# Designing a minibinder against YtxJ

The target was YtxJ, a bacillithiol system redox-active protein from Chitinophagia; the sequence used may represent one domain of it.

Target sequence: MKWTPLQSMEQLNEIVTNSGTSTALLFKHSTRCSISTVALERLNKSSLSDRVPAYLLDLLSYREISNAIATRLQVPHESPQVLLIKNGECFYDESHLSITVEDIEKTLDKN

Starting sequence of the 81-residue binder: QNFDAEYFKTPVAYAEQLIRALEEVDPRDRARKQRLLKHARALVREYRRGDKELQKALKSEEQKRELEAAIKRLEAILAAN

The site on the target combined a helical face bearing S34, I35, V38 and R42, loops around R32, E78 and H96, and nearby residues including R63 and E94. All structures and binding outcomes described here were computed, not measured. Each design was made from the running best, initially the starting binder, and compared with it. Edits always refer to the binder.

## Design 1: P11A, A42G and L54Q

Grafting P11A, A42G and L54Q onto the running best greatly loosened its predicted grip on the target. Binder P11 had rested against target S34 and binder A42 against target L97, while binder L54 grazed target I35 and V38. The variant could not be placed reliably, so its contacts were unknown. Glycine can destabilize a helix and glutamine is more polar than leucine, but no single edit could be blamed.

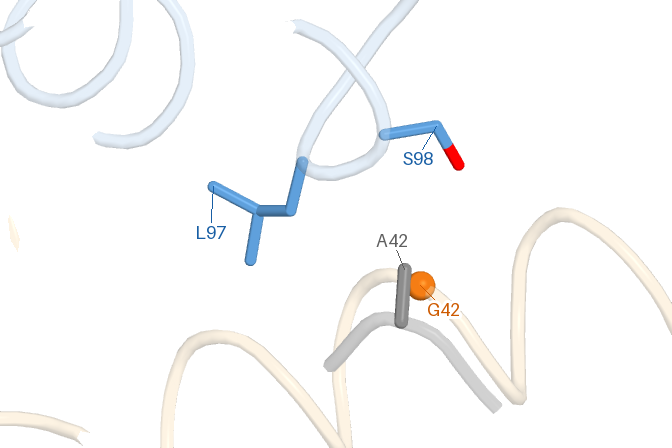
A42G near target L97 and S98, with the variant laid onto the earlier pose; in close-ups the old side chain is gray, the new one orange and target residues blue. Each close-up shows one of several predicted models, with close polar atoms joined by dashes; the description keeps to bonds found in a majority of the models.

## Design 2: A57Y

The A57Y variant was predicted to bind about as strongly as the running best. In the binder's third helix, alanine had only brushed target S34 and V38, whereas tyrosine lay against both and against T37. The added contact brought no evident benefit, and the edit was not kept.

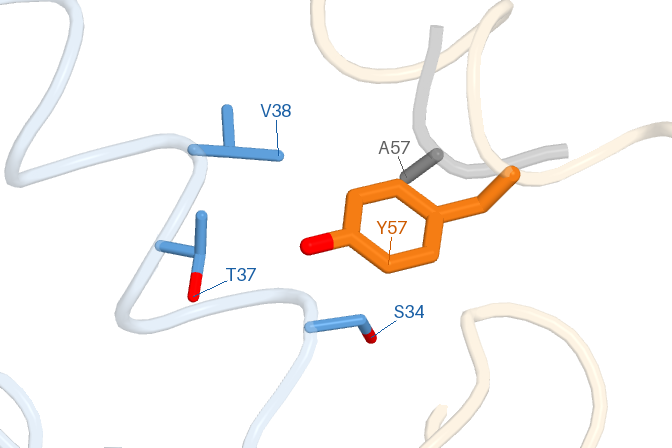
A57Y with target S34, T37 and V38.

## Design 3: Y7F, K9W and E46V

With Y7F, K9W and E46V in place, the binder was predicted to match the running best. In its N-terminal loop, F7 lacked the hydroxyl for hydrogen bonding to target R63, while W9 gained backbone hydrogen bonds with target S34. In its second helix, V46 exchanged a salt bridge with target R42 for contact with L97. Gains and losses may have cancelled, and the starting binder remained the running best.

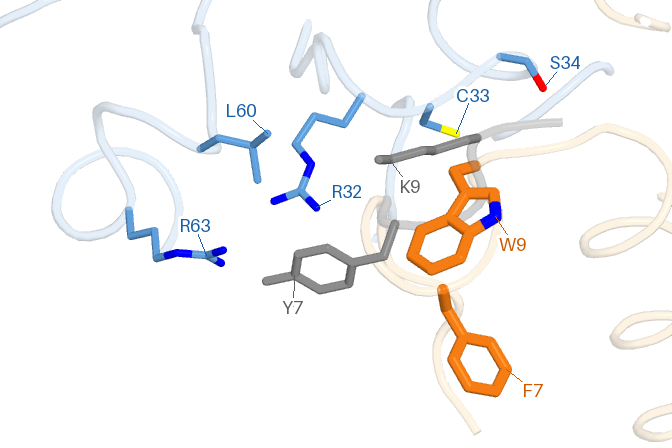
K9W and Y7F with target R32, C33, S34, L60 and R63.

## Design 4: F8A

Predicted engagement of the target by the F8A variant intensified. Binder residue 8 kept its backbone-to-backbone hydrogen bond with target S34 and added further hydrogen bonding to that serine. Neighbouring binder Y7 gave up its bond to target R63 and settled against R32, while binder E6 met target S79. Removing the bulky ring may have let the loop seat more comfortably. This design became the running best.

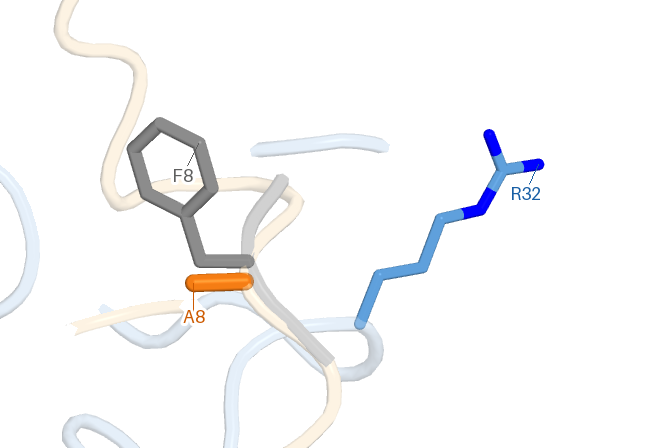
F8A with target R32.

## Design 5: Y14Q, R49M and L54I

The variant with Y14Q, R49M and L54I was set against the running best, and its predicted binding was far inferior. In the binder's first helix, Y14 had touched target I35 and H96 and hydrogen-bonded to the histidine; glutamine retained only I35. Binder M49 removed a positive charge near target R42, but neither it nor binder I54 held a lasting contact. Binder A8 also lost its backbone-to-backbone bond with target S34. Loss of the tyrosine was a plausible cause, though it was not isolated.

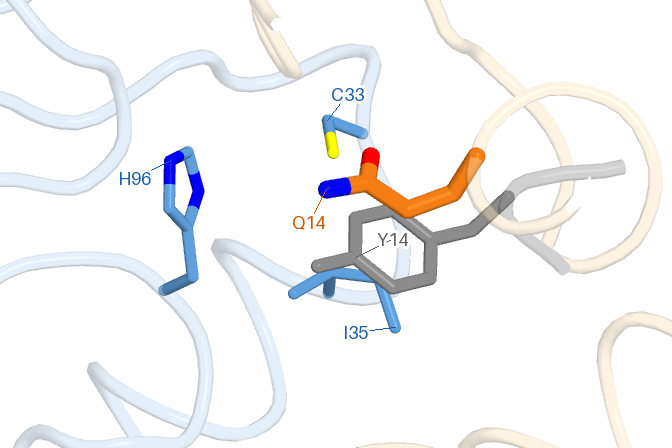
Y14Q with target C33, I35 and H96.

## Design 6: P11N

Consider P11N. Relative to the running best, the predicted affinity was lowered. Proline, at the start of the binder's first helix, had nestled against target S34, and asparagine hydrogen-bonded to it instead. Burying a polar amide costs favorable interactions with water, which the new bonding may not have repaid.

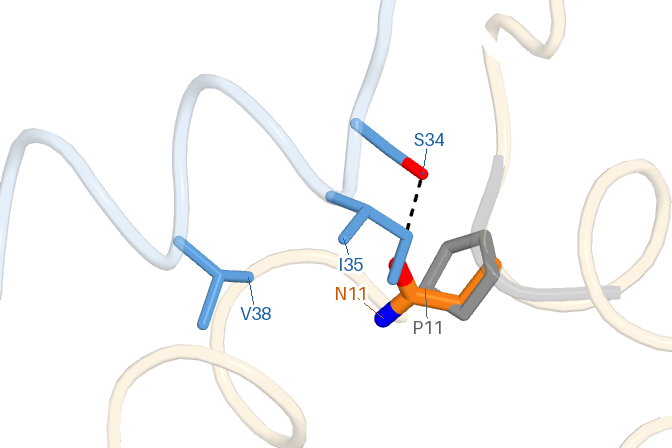
P11N with target S34, I35 and V38.

## Design 7: T10Q, K38Y and E53Q

Introducing T10Q, K38Y and E53Q sharply weakened the modelled grip on the target. Binder T10 had made a backbone hydrogen bond to target S34, binder K38 a salt bridge with target E94, and binder E53 a salt bridge with target K45. None of the replacements maintained contact, and the binder shifted position. Uncharged side chains cannot sustain those salt bridges, but the share of each edit was unresolved.

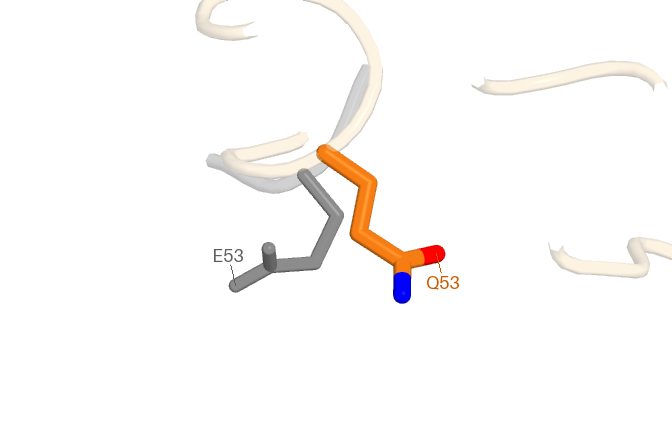
E53Q, with the old binder laid onto the new pose and no target residue near enough to draw.

## Design 8: A8F, Y14I and L54F

The variant carrying A8F, Y14I and L54F was expected to bind much less strongly. Binder F8 lost the hydrogen bonds that alanine had made with target S34, and binder I14 touched target I35 but no longer H96. Binder F54 reached target L97, evidently without compensating. As in design 5, a large decline accompanied replacement of Y14, again alongside other edits.

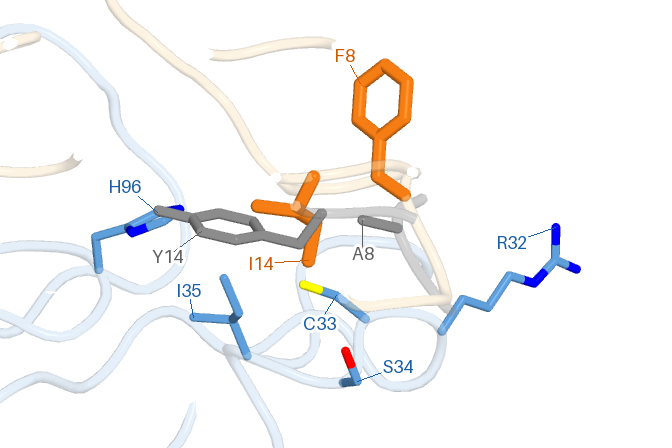
Y14I and A8F with target R32, C33, S34, I35 and H96.

## Design 9: D4S

With D4S in place, the binder appeared to equal the running best in predicted affinity. Neither aspartate nor serine at this N-terminal position made a persistent contact with the target, which suggested there was little to lose. The binder retained D4.

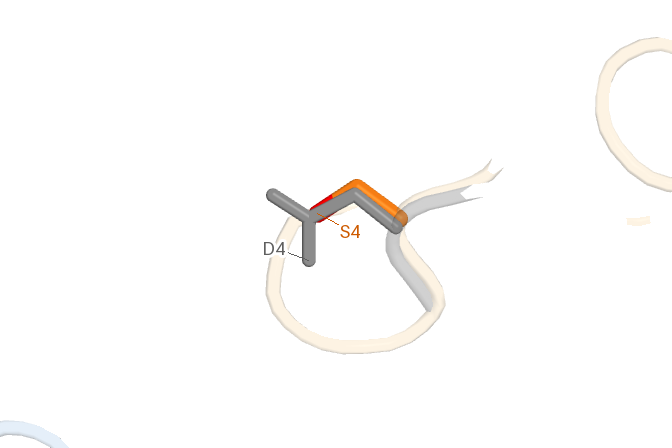
D4S, with no target residue near enough to draw.

## Design 10: E46A

Modelled engagement of the target by the E46A variant persisted essentially unchanged. Binder E46 had touched target R42 and L97 and formed a salt bridge with the arginine; alanine only skimmed them. The bridge thus seemed dispensable, perhaps because surrounding water weakened it. Design 4 remained the running best.

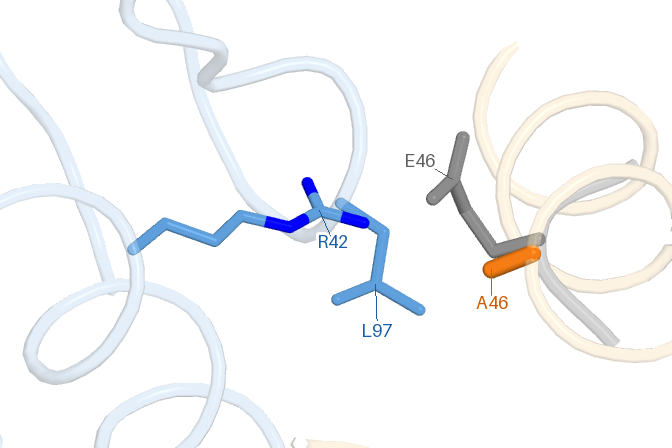
E46A with target R42 and L97.

## Design 11: E6M

Set against the running best, the E6M variant was indistinguishable in predicted binding. Binder E6 had formed a salt bridge with target R63, hydrogen-bonded to H77 and touched L59 and S79. Methionine lost these but kept the backbone hydrogen bond to target S30 and lay against S30 and L60. A flexible nonpolar chain apparently could substitute, but the edit was not adopted.

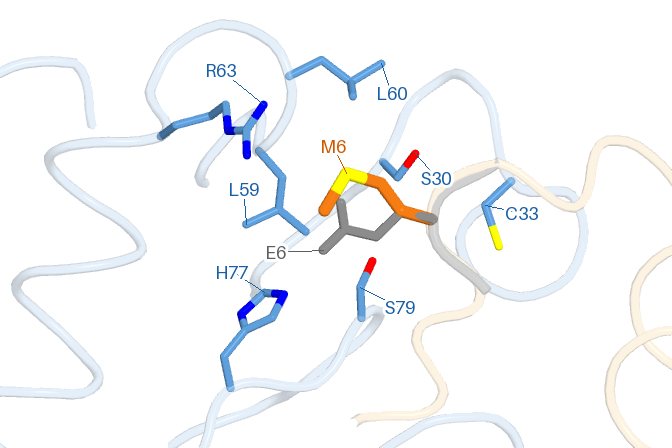
E6M with target S30, L59, L60, R63, H77 and S79.

## Design 12: R35K

The R35K edit neither raised nor lowered the predicted affinity appreciably. From the binder's second helix, lysine reproduced the contact and salt bridge that arginine had made with target E78. Either long, positive side chain seemed adequate, and arginine stayed.

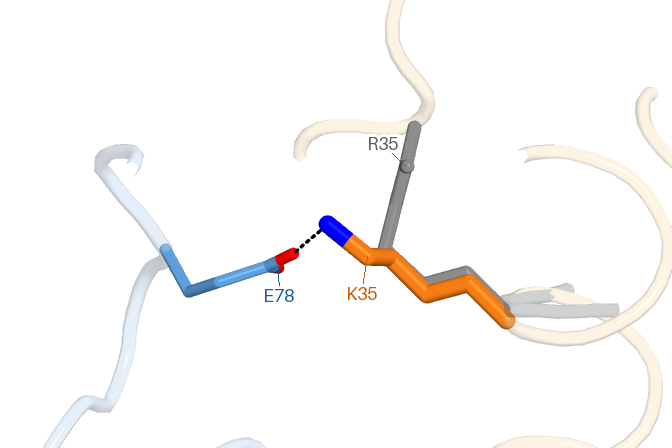
R35K with target E78.

## Design 13: F3S, E6Y and L54F

Grafting F3S, E6Y and L54F onto the running best loosened its predicted grip. Binder S3 lost the contact that phenylalanine had made with target H96. Binder Y6 forfeited the glutamate's polar bonds, including the backbone bond to target S30, and binder F54 merely grazed target L97. A less securely held N-terminal loop was a likely explanation, although the edits were not separated.

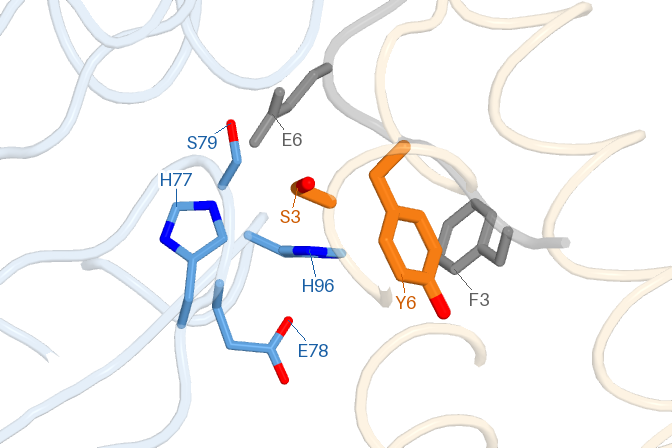
E6Y and F3S near target H77, E78, S79 and H96, with the old binder laid onto the new pose.

## Design 14: A5P, K9E and E46A

The variant combining A5P, K9E and E46A was predicted to bind more strongly. Binder P5 leaned against target H96, which alanine had only brushed. Binder K9 had hovered near the like-charged target R32, whereas glutamate formed a salt bridge with it. Binder A46 gave up the bridge to target R42, and binder D4 gained a hydrogen bond to target H77.

Because E46A alone had made little difference, the gain probably came from the loop, through proline's rigidity, the charge reversal or both. All three edits were carried forward in the new running best.

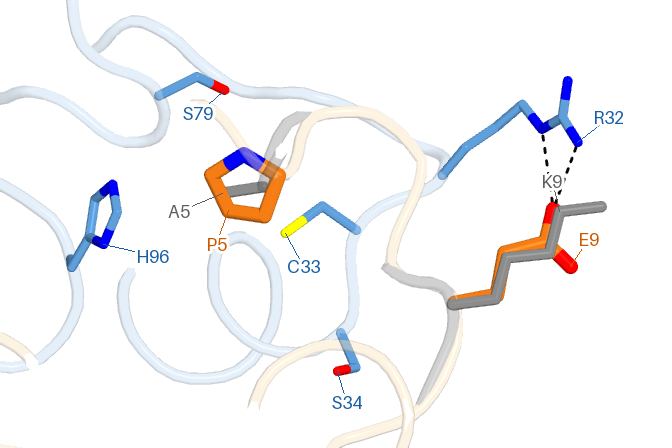
A5P and K9E with target R32, C33, S34, S79 and H96.

## Design 15: A57R

With A57R in place, the binder was expected to match the running best. Where alanine had lightly touched target V38, arginine hydrogen-bonded to target S34 and rested against T37. As with tyrosine in design 2, a longer reach from this position gave no clear advantage, and alanine was retained.

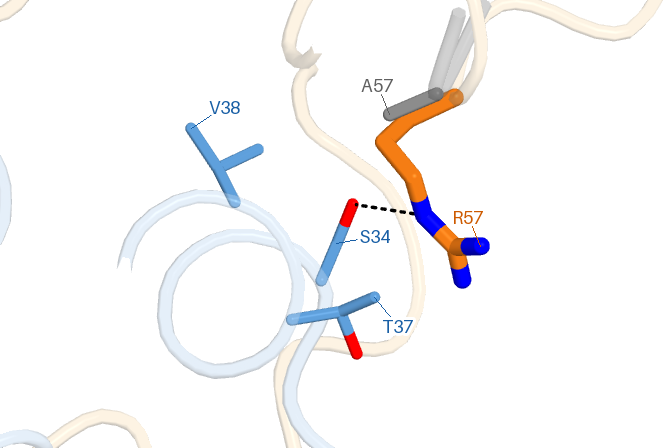
A57R with target S34, T37 and V38.

## Design 16: A8F

Computed engagement of the target by the A8F variant waned. This isolated reversal of design 4 again favored alanine. Binder F8 nevertheless kept the hydrogen bonds with target S34, so their loss could not be the explanation. Binder D4 lost its bond to target H77 and binder H39 gained one to target H96, but the contacts did not clearly account for the decline.

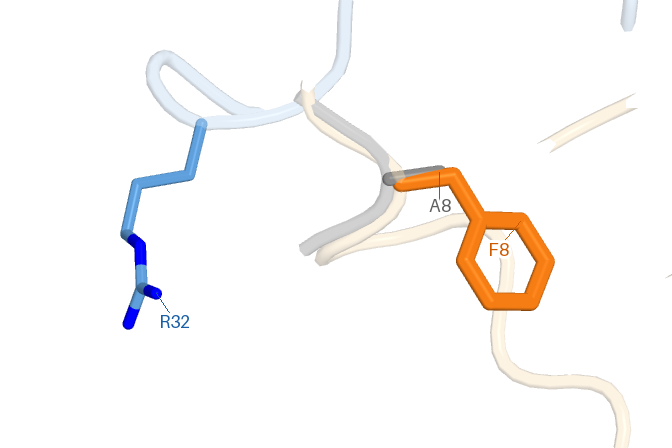
A8F with target R32.

## Design 17: R35K

The R35K variant was set against the running best, now design 14, and its predicted binding was comparable. Here binder R35 only brushed target E78, and lysine restored a salt bridge. Binder H39 meanwhile switched its hydrogen bond from target E78 to H96, and binder D4 lost its bond to target H77. These changes may have offset one another, and the edit was set aside.

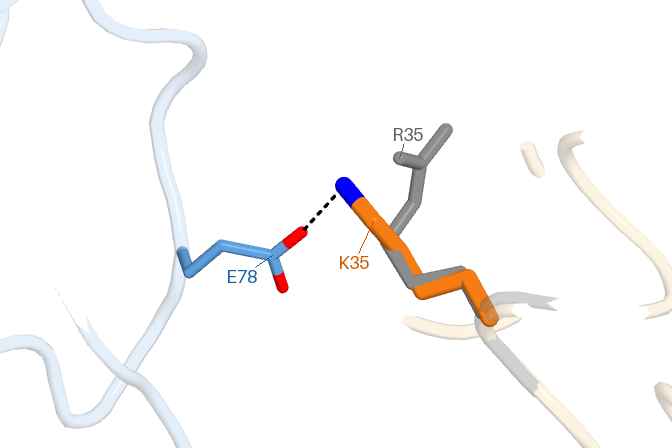
R35K with target E78.

## Design 18: P11A

Consider P11A on its own. The predicted affinity stayed close to that of the running best. Alanine replaced proline's close contact with target S34 by a backbone hydrogen bond, while binder A8 and T10 each lost hydrogen bonding to that serine. Together with design 6, this suggested that a compact nonpolar residue sufficed, and it made P11A alone a less likely cause of the decline in design 1. Proline was kept.

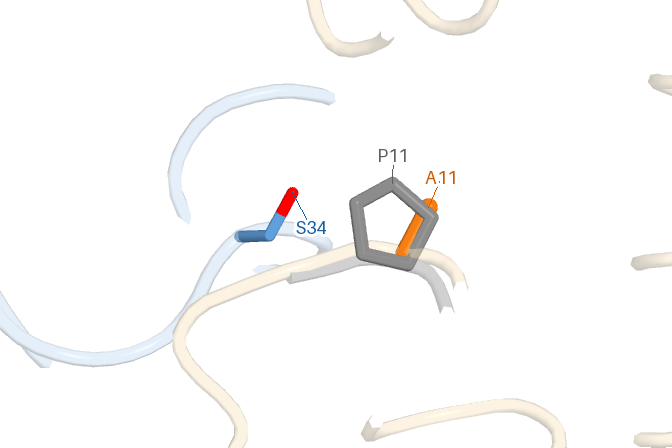
P11A with target S34.

## Design 19: E6W

Placing E6W in the running best weakened its predicted hold on the target. Tryptophan preserved the backbone hydrogen bond to target S30 but lost the glutamate's contacts with target L59, R63, H77 and S79. Since methionine had been tolerated, lost charge alone was an unlikely explanation. More plausibly, the rigid ring could not find substitute contacts, consistent with the tyrosine in design 13.

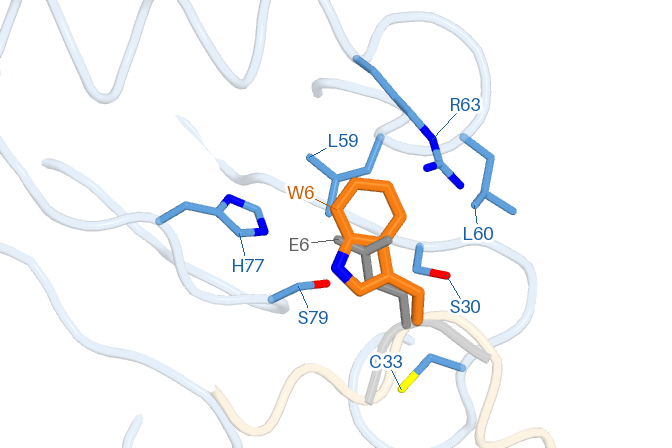
E6W with target S30, L59, L60, R63, H77 and S79.

## The final design

The best design overall was design 14, which carried A5P, F8A, K9E and E46A. Its interface was modelled with confidence, and it was predicted to bind far better than the starting binder.

Final sequence: QNFDPEYAETPVAYAEQLIRALEEVDPRDRARKQRLLKHARALVRAYRRGDKELQKALKSEEQKRELEAAIKRLEAILAAN

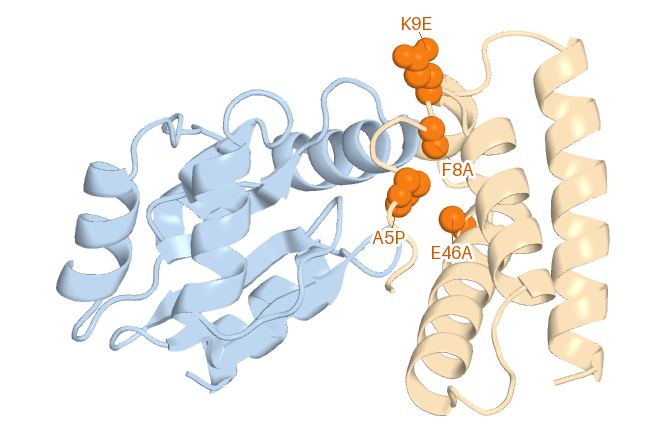
The final complex, with the target pale blue, the binder pale orange and side chains that differ from the start as orange spheres.

## What the target wants from a binder

The predictions favored an N-terminal binder loop fitted closely along target S30 to S34 and held by backbone hydrogen bonds. The clearest preference was for alanine over phenylalanine at binder position 8. Proline at binder position 5, against target H96, and glutamate at 9, opposite target R32, were favored as a pair. Binder position 6 accepted a flexible glutamate or methionine, and position 11 a compact proline or alanine.

Binder F3, Y14 and H39 surrounded target H96, binder A42 and L43 offered nonpolar surfaces to target L97, and binder K38 and E53 paired with target E94 and K45. These seemed worth preserving, although they were edited only in combinations or not at all.

The predictions argued against bulky aromatic rings at binder positions 6 and 8 and against asparagine at 11. They showed no clear reward for enlarging binder residue 57, exchanging arginine for lysine at 35, or keeping the salt bridge from 46.